The target is a bacterial type-4 uracil-DNA glycosylase.

Target sequence: MPTRKPPPLATLRRSARACRACDLWRPATQTVFGEGPGDARIVVIGEQAGDKEDLEGRPFVGPAGHLLDVVLEDVGIDRSSAYVTNVVKHFKFELRGKRRLHKRANAAEVAACLQWLDRELARIRPRIVVCLGSLAAKVVLGSGFRLMQRRGEWIERGEGQWAIATVHPAYVLRARIGARGEEEFARFRADLMKLRHPPA

Starting minibinder sequence: DDPSSYRDPEYLFFDYAPIVLDTIRRNPGMTRKEFRAYFRKARRLVREFFPDMSKQALQDLMDEARAVFDEVEAARQ

Backbone model:
């Protein structure tokens, strides 16, 4: 357990811009650090910066981010009051013609980047941690966490902190365009509605 | 394949085309009425969530979706 508070978020963000702990910084435009109040009650954790996030330098500003915003607004959670971040803070891609196609970070890249998430959580000490997607859930809740079995469950993390995990909004958007979209959208909404009534 | 895994917005953007076409192909019993309803839904969602997509790229996808439906419809005759 850390016995001292990490630097302020502004200092961490500045340090993360220079991070070379893995090779993802080389092709990426910039580090995409978390965004939101330093005293946020809720921290929302996605998996990895994408193309739009890489270009804008902000988390969750692409299509998946828009779907997240729609649902948070619908359930009455003000995104601007939450701190939003990702496990991996650099876009990883391969070129296909003019397109930058996303690639999943490998285990070593994830491990190298976890230092920033750990410091964000230690600095903010949120009451609620929301994990969006299996990678985020496993990083926060353990490598054995079974997201599809346990999504929507409140899990106590100690010291008054609670976590809840659900699917990534990119998965919801893909499902919504496909045949099962309304069912998955409704489940995602129901999971996030629980943020209105957290455990005591 | 973890269905909950994040996929890049660009990758998801790229993925929606095969999702639309696969939805039609995997439902060979889809009536023309059902296709029109799905077509409108898919177009609306793509426009809402992928605003940077060019008008031509969206039109090309929707034209291809119609062509795939016509093939599937003809094949079940």
């Amino acid at each position: 357990m850390p016995t001292r508070k990490p630097p302020p978020l502004a200092t961490l963000r500045r340090s993360a811009r220079a991070c070379r702990a893995c090779d993802l910084w080389r092709p990426a435009t910039q580090t995409v650090f978390g965004e939101g109040p330093g005293d946020a009650r809720i921290v929302v954790i996605g998996e990895q910066a994408g193309d739009k996030e890489d270009l804008e330098g902000r988390p969750f500003v692409g299509p998946a981010g828009h779907l997240l915003d729609v649902v948070l607004e619908d359930v009455g959670i003000d995104r601007s009051s939450a701190y939003v971040t990702n496990v991996v803070k650099h876009f990883k891609f391969e070129l296909r013609g003019k397109r930058r196609l996303h690639k999943r970070a490998n285990a070593a890249e994830v491990a190298a980047c976890l230092q920033w998430l750990d410091r964000e959580l230690a600095r903010i000490r949120p009451r609620i941690v929301v994990c969006l997607g299996s990678l985020a859930a496993k990083v926060v809740l353990g490598s054995g966490f079974r997201l599809m079995q346990r999504r929507g469950e409140w899990i106590e993390r100690g010291e008054g902190q609670w976590a809840i995990a659900t699917v990534h909004p990119a998965y919801v958007l893909r499902a919504r365009i496909g045949a099962r979209g309304e069912e998955e959208f409704a489940r995602f909404r129901a999971d996030l509605m629980k943020l209105r009534h957290p455990p005591a | 394949d973890d269905p909950s895994s994040y996929r890049d917005p660009e990758y998801l953007f790229f993925d929606y085309a095969p999702i639309v076409l696969d939805t039609i192909r995997r439902n060979p019993g889809m009536t023309r009425k059902e296709f029109r309803a799905y077509f409108r839904k898919a177009r609306r969602l793509v426009r809402e969530f992928f605003p940077d997509m060019s008008k031509q790229a969206l039109q090309d996808l929707m034209d291809e979706a119609r062509a795939v439906f016509d093939e599937v419809e003809a094949a079940r005759q």

All structures and changes in binding described here are a computational model's predictions, not experimental observations.

## Round 1: P3F

Q: The starting design is the first reference, the best design so far, on which mutations are made and judged. It has no reliably modelled position on the target, so its contacts are unknown. What does P3F, in the binder's first helix, do?

A: Predicted binding is essentially unchanged, and the reference stays. The binder still cannot be placed reliably, so there is no sign that the added aromatic ring finds a useful partner.

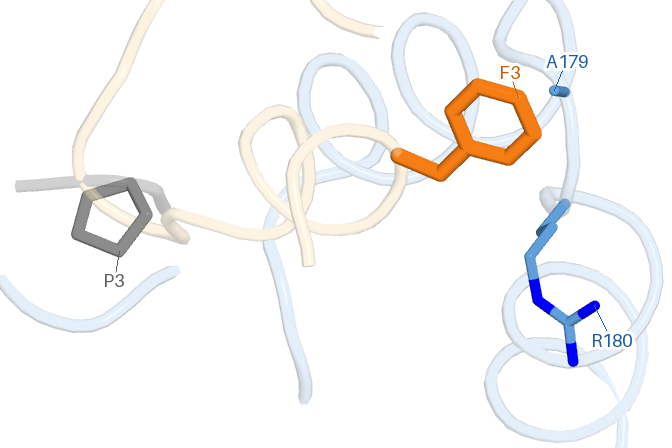
P3F near target Ala179 and Arg180, with the designs superposed, the old side chain gray, the new one orange and target residues blue. Only one of the repeated predictions is pictured each time, with dashes for its possible hydrogen bonds; only those that persist from model to model count as bonds in the text.

## Round 2: S5E/L45K/F49V

Q: Binder Ser5 lies in helix 1, and Leu45 and Phe49 in helix 3, all without known contacts. How does S5E/L45K/F49V fare?

A: Predicted affinity is lower, and the mutations are dropped. The variant's placement is uncertain. Charging one hydrophobic position and shrinking another may remove useful nonpolar surface from helix 3, but the three effects cannot be separated.

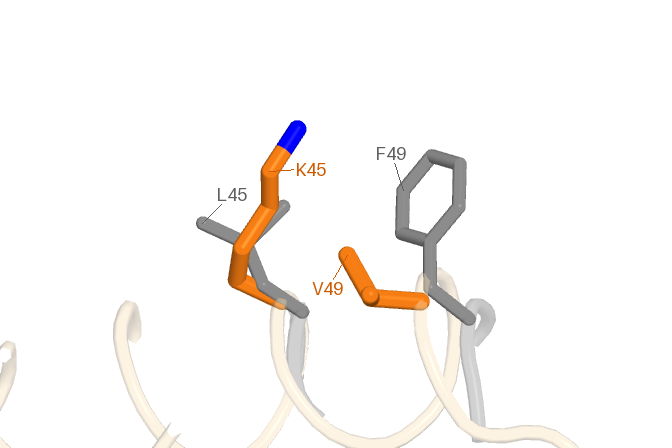
F49V and L45K in superposed designs, with no target residue near enough to draw.

## Round 3: Y38T

Q: Y38T puts a small, branched side chain in place of binder Tyr38, a helix 3 residue whose partners are undetermined. What follows?

A: The predicted effect is negative, so Tyr38 stays. No dependable contacts explain this, though threonine's shorter reach and poorer fit to helices could both matter.

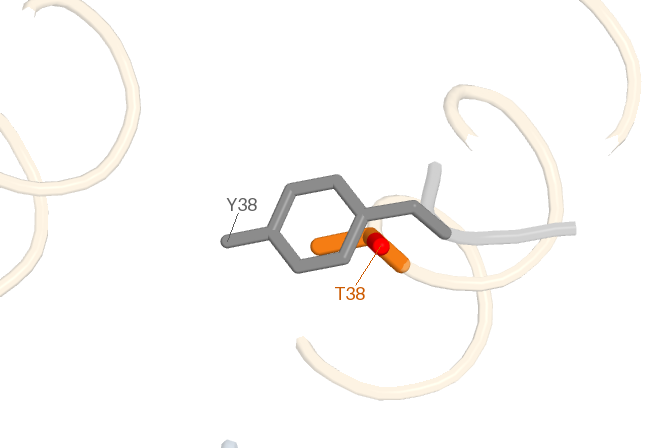
Y38T in superposed designs, with no target residue within drawing range.

## Round 4: D8K

Q: Binder Asp8 sits in the loop after helix 1, with no contacts that can be assigned. What happens when D8K reverses its charge?

A: Predicted binding is weaker, and Asp8 is kept. The complex remains poorly defined. The target is rich in arginine, so an acid may suit its surface better than another positive charge.

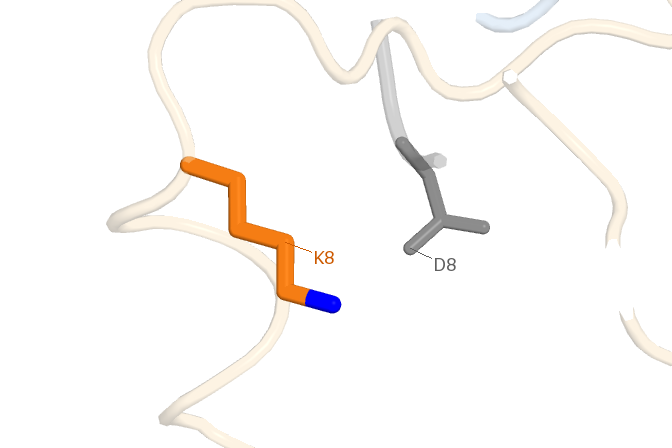
An overlay of the D8K site, with no target residue close enough to show.

## Round 5: L45Y

Q: L45Y gives the binder a larger, aromatic side chain at Leu45 in helix 3, where contacts are still unknown. How does it compare?

A: Predicted affinity is lower, and leucine remains. There is no trustworthy placement to interpret. Both replacements tried here add a polar group, so the position may prefer a purely nonpolar residue, although lysine was not tested alone.

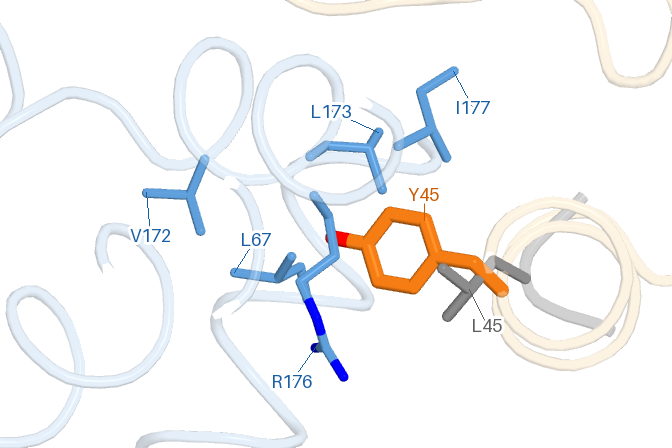
L45Y with target Leu67, Val172, Leu173, Arg176 and Ile177.

## Round 6: I19M

Q: Binder Ile19, in helix 2, has no established partners. What is the effect of I19M, which exchanges one hydrophobic residue for another?

A: The predicted effect is negative, and the reference is unchanged. The variant also lacks a settled position. Methionine is longer and more flexible, which hints that a compact, branched shape suits this site.

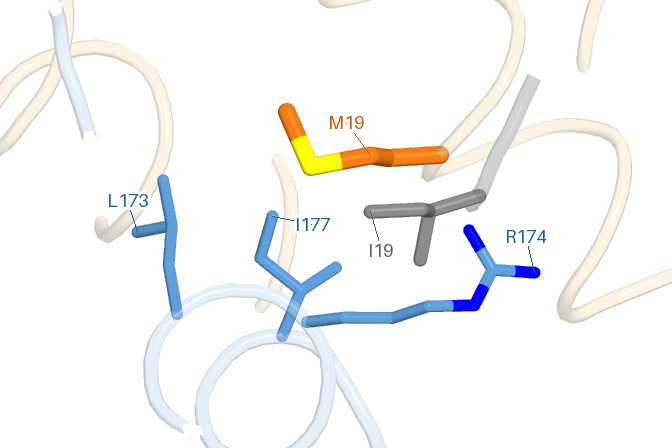
I19M in superposed designs, beside target Leu173, Arg174 and Ile177.

## Round 7: E10N

Q: Binder Glu10 lies in the loop between helices 1 and 2, its contacts likewise unresolved. What does E10N, a change to a shorter, neutral amide, do?

A: Predicted binding is stronger, and this variant becomes the reference. The binder now has a credible position on the target, with a hydrogen bond from the backbone of Asn10 to target Arg104. Since that bond uses the main chain, asparagine may help by letting the loop adopt a suitable shape.

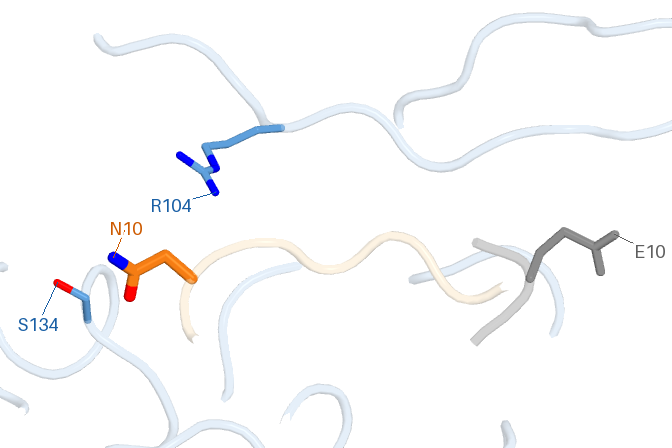
E10N in superposed designs, with target Arg104 and Ser134.

## Round 8: L12T

Q: In the new reference, binder loop residue Leu12 rests against target His102 and His168. What comes of L12T?

A: Predicted affinity is lower, so Leu12 is retained. With threonine, the binder can no longer be placed with confidence. The smaller, more polar side chain probably cannot cover the two histidine rings as leucine does, suggesting that this packing anchors the loop.

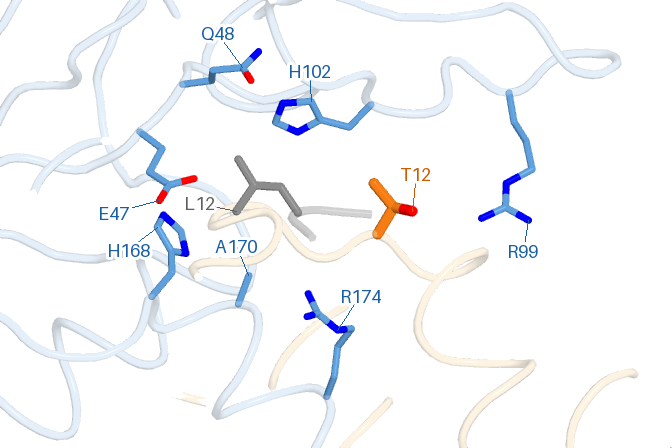
L12T overlaid on the reference complex, with target residues including Gln48, His102 and His168.

## Round 9: F13E

Q: Next along the binder loop, Phe13 lies against target Leu101. What happens when F13E replaces the ring with an acid?

A: The predicted effect is positive, and the reference now carries E10N/F13E. Glu13 still touches target Leu101, forms a salt bridge with Arg99, and hydrogen-bonds to the His102 backbone through both its own backbone and its side chain.

The binder also shifts. Its Tyr6 meets target Arg174, and the backbones of Pro9 and Asn10 make new bonds to target Arg104. Meanwhile, binder Asp8 loses a backbone bond to Arg174, and Pro9 leaves target Met148 and Tyr171. A plausible reason for the gain is that a polar residue lets the loop pair with the target strand carrying His102.

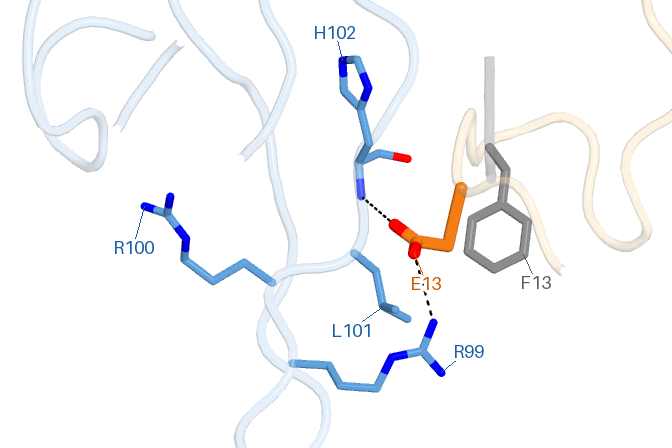
F13E with target Arg99, Arg100, Leu101 and His102.

## Round 10: P9Y/N10H/E13N

Q: In the binder loop, Pro9 and Asn10 bond through their backbones to target Arg104, while Glu13 engages target Arg99, Leu101 and His102. How does P9Y/N10H/E13N fare?

A: Predicted binding is weaker, and the set is discarded. In a shifted arrangement, Tyr9 lies against target His102 and Lys103, while His10 has no lasting partner. Asn13 touches Leu101 and His102 and bonds to the latter's backbone, but lacks the salt bridge and the pairing between backbones.

Binder Thr23 gains target Gly178, whereas Tyr6 and Tyr11 lose target Arg174 and Glu94, respectively. The lost backbone bonds may outweigh the new packing, though no single mutation can be blamed.

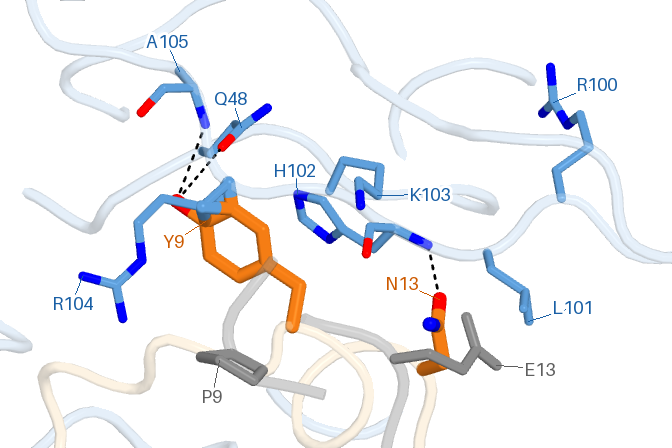
E13N and P9Y with target Gln48 and the stretch from Arg100 to Ala105.

## Round 11: E13D

Q: E13D keeps the charge of binder Glu13 but shortens, by one carbon, the side chain that reaches target Arg99, Leu101 and His102. What results?

A: Predicted affinity is lower, and Glu13 stays. Asp13 gives up those contacts for a hydrogen bond to the backbone of target Asp51, and binder Pro9 and Asn10 lose their bonds to Arg104. Binder Asp8 gains a salt bridge to target Arg174, Leu12 meets His168, and Tyr11 moves its hydrogen bond from target Glu94 to Glu47. Charge alone seems insufficient, perhaps because aspartate is too short to hold the loop along the strand.

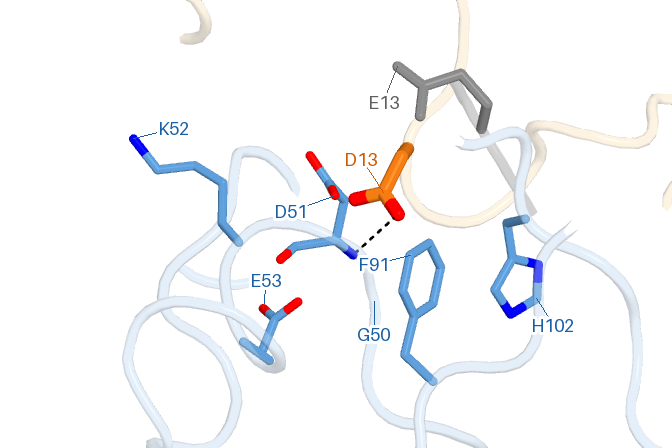
E13D in superposed designs, with target Gly50 to Glu53, Phe91 and His102.

## Round 12: E13H

Q: E13H puts a polar, mostly neutral ring where binder Glu13 meets target Arg99, Leu101 and His102. What does it do?

A: The predicted effect is about neutral, and the reference keeps Glu13. His13 presses against Leu101 and His102 and preserves the backbone pairing with His102, without a salt bridge. In this arrangement, that pairing may therefore matter more than negative charge.

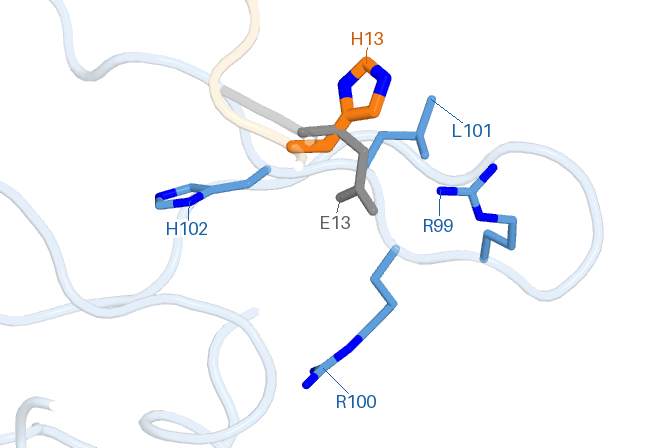
E13H beside target Arg99, Arg100, Leu101 and His102.

## Round 13: V46I

Q: Binder Val46, in helix 3, makes no consistent contact with the target. What does the extra carbon of V46I do?

A: Predicted affinity is much the same, and the mutation is not adopted. Ile46 only grazes target Ile177, probably burying too little surface to matter.

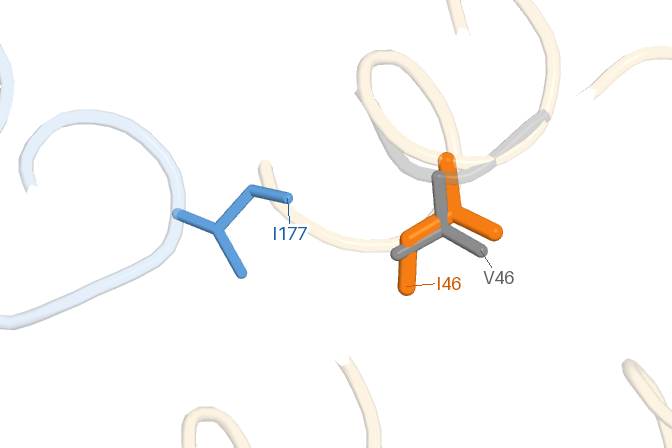
V46I with target Ile177.

## Round 14: E48T

Q: Binder Glu48, also in helix 3, hydrogen-bonds to target His66. How does E48T compare?

A: Predicted binding is weaker, so Glu48 remains. Thr48 finds no regular partner, and binder Tyr6 loses its contact with target Arg174. Threonine is probably too short to reach the histidine and may also be less favorable in the helix.

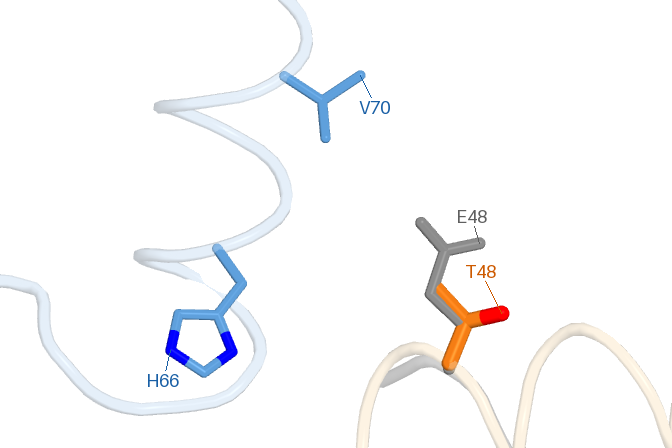
E48T with target His66 and Val70.

## Round 15: P3E/E13W/I19R

Q: Binder Pro3 sits against target Met148 and Tyr171, Glu13 engages target Arg99, Leu101 and His102, and Ile19 rests on target Arg174 and Ile177. What follows from P3E/E13W/I19R?

A: The predicted effect is strongly negative, and the reference stands. The variant has no dependable position on the target. Two nonpolar contact residues become charged, with Arg19 potentially repelling target Arg174, and bulky tryptophan may disturb the loop's backbone pairing. Any of these could contribute.

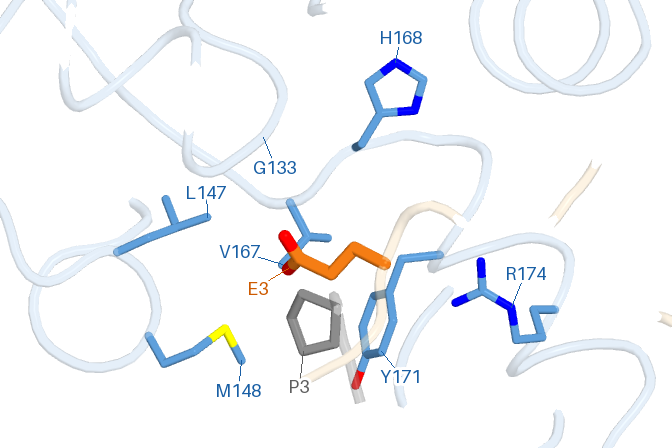
P3E overlaid on the reference complex, with target residues including Met148, His168, Tyr171 and Arg174.

## Round 16: Y16P/I19V/F39L

Q: In binder helix 2, Tyr16 brushes target Ile177, and Ile19 lies against target Arg174 and Ile177. Phe39, in helix 3, has no persistent target contact. What does Y16P/I19V/F39L do?

A: Predicted affinity is much higher, and this variant becomes the reference. The mutated positions' own contacts do not explain it: Pro16 only brushes Ile177, Val19 keeps the same partners, and Leu39 has none.

The binder does shift, however. Its Leu12 gains target His168, while Glu13 meets target Gly50 and bonds to the Asp51 backbone. Binder Tyr6 leaves Arg174, and Pro9 and Asn10 release Arg104. Proline may stiffen the start of helix 2, and the smaller hydrophobic residues may let the helices settle differently, but the credit belongs to the set.

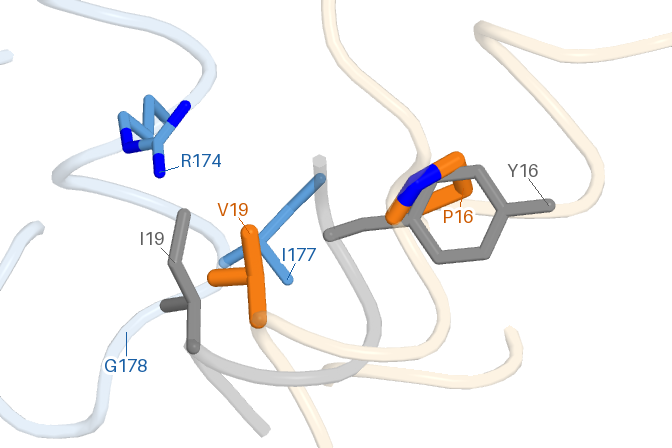
I19V and Y16P with target Arg174, Ile177 and Gly178.

## What the predictions favor

The best design overall carries E10N/F13E/Y16P/I19V/F39L, and its predicted binding is much stronger than that of the starting design.

Final sequence: DDPSSYRDPNYLEFDPAPVVLDTIRRNPGMTRKEFRAYLRKARRLVREFFPDMSKQALQDLMDEARAVFDEVEAARQ

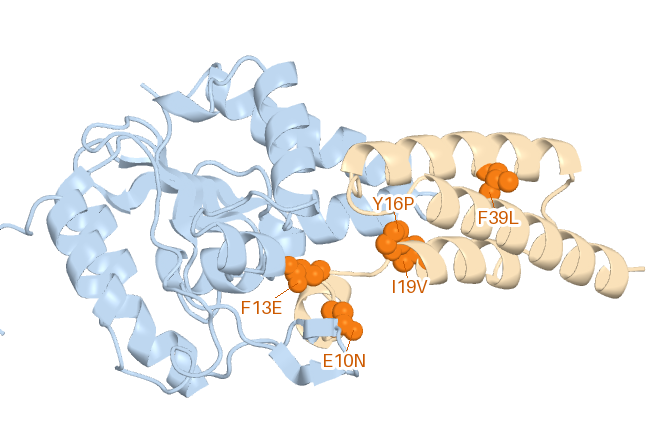
The whole final complex, with the target pale blue, the binder pale orange and side chains that differ from the start as orange spheres.

The final interface is modelled with confidence. It favors hydrophobic side chains around target Leu173 and Ile177, supplied by binder Phe14, Val19, Leu45, Phe49 and Phe50, with Phe49 also reaching target His66, Leu67 and Val70. Binder position 12 is best served by a nonpolar residue large enough to span target His102 and His168.

Around this packing, the predictions favor acids facing the target's basic residues. Binder Asp8, Asp15 and Asp52 pair with target Arg174, Arg99 and Lys52, respectively. Long hydrogen-bond donors, binder Tyr38 and Lys41, reach the target backbone at Ile177 and Arg176. Several of these positions were never varied, so their roles rest on the modelled structure alone.

The shape of the binder loop appears to matter too. The predictions favor Asn10, the combination Pro16/Val19/Leu39, and a polar residue with enough reach at position 13. Glutamate fills that place in the final design, against target Gly50, Asp51 and His102, despite the nearby like charge of Glu53. Histidine did about as well in the earlier arrangement.

The predictions argue against threonine at binder positions 12, 38 and 48, lysine at 8, aspartate at 13, methionine at 19 and tyrosine at 45. Less directly, the combined mutations also caution against putting charges at the nonpolar contact positions.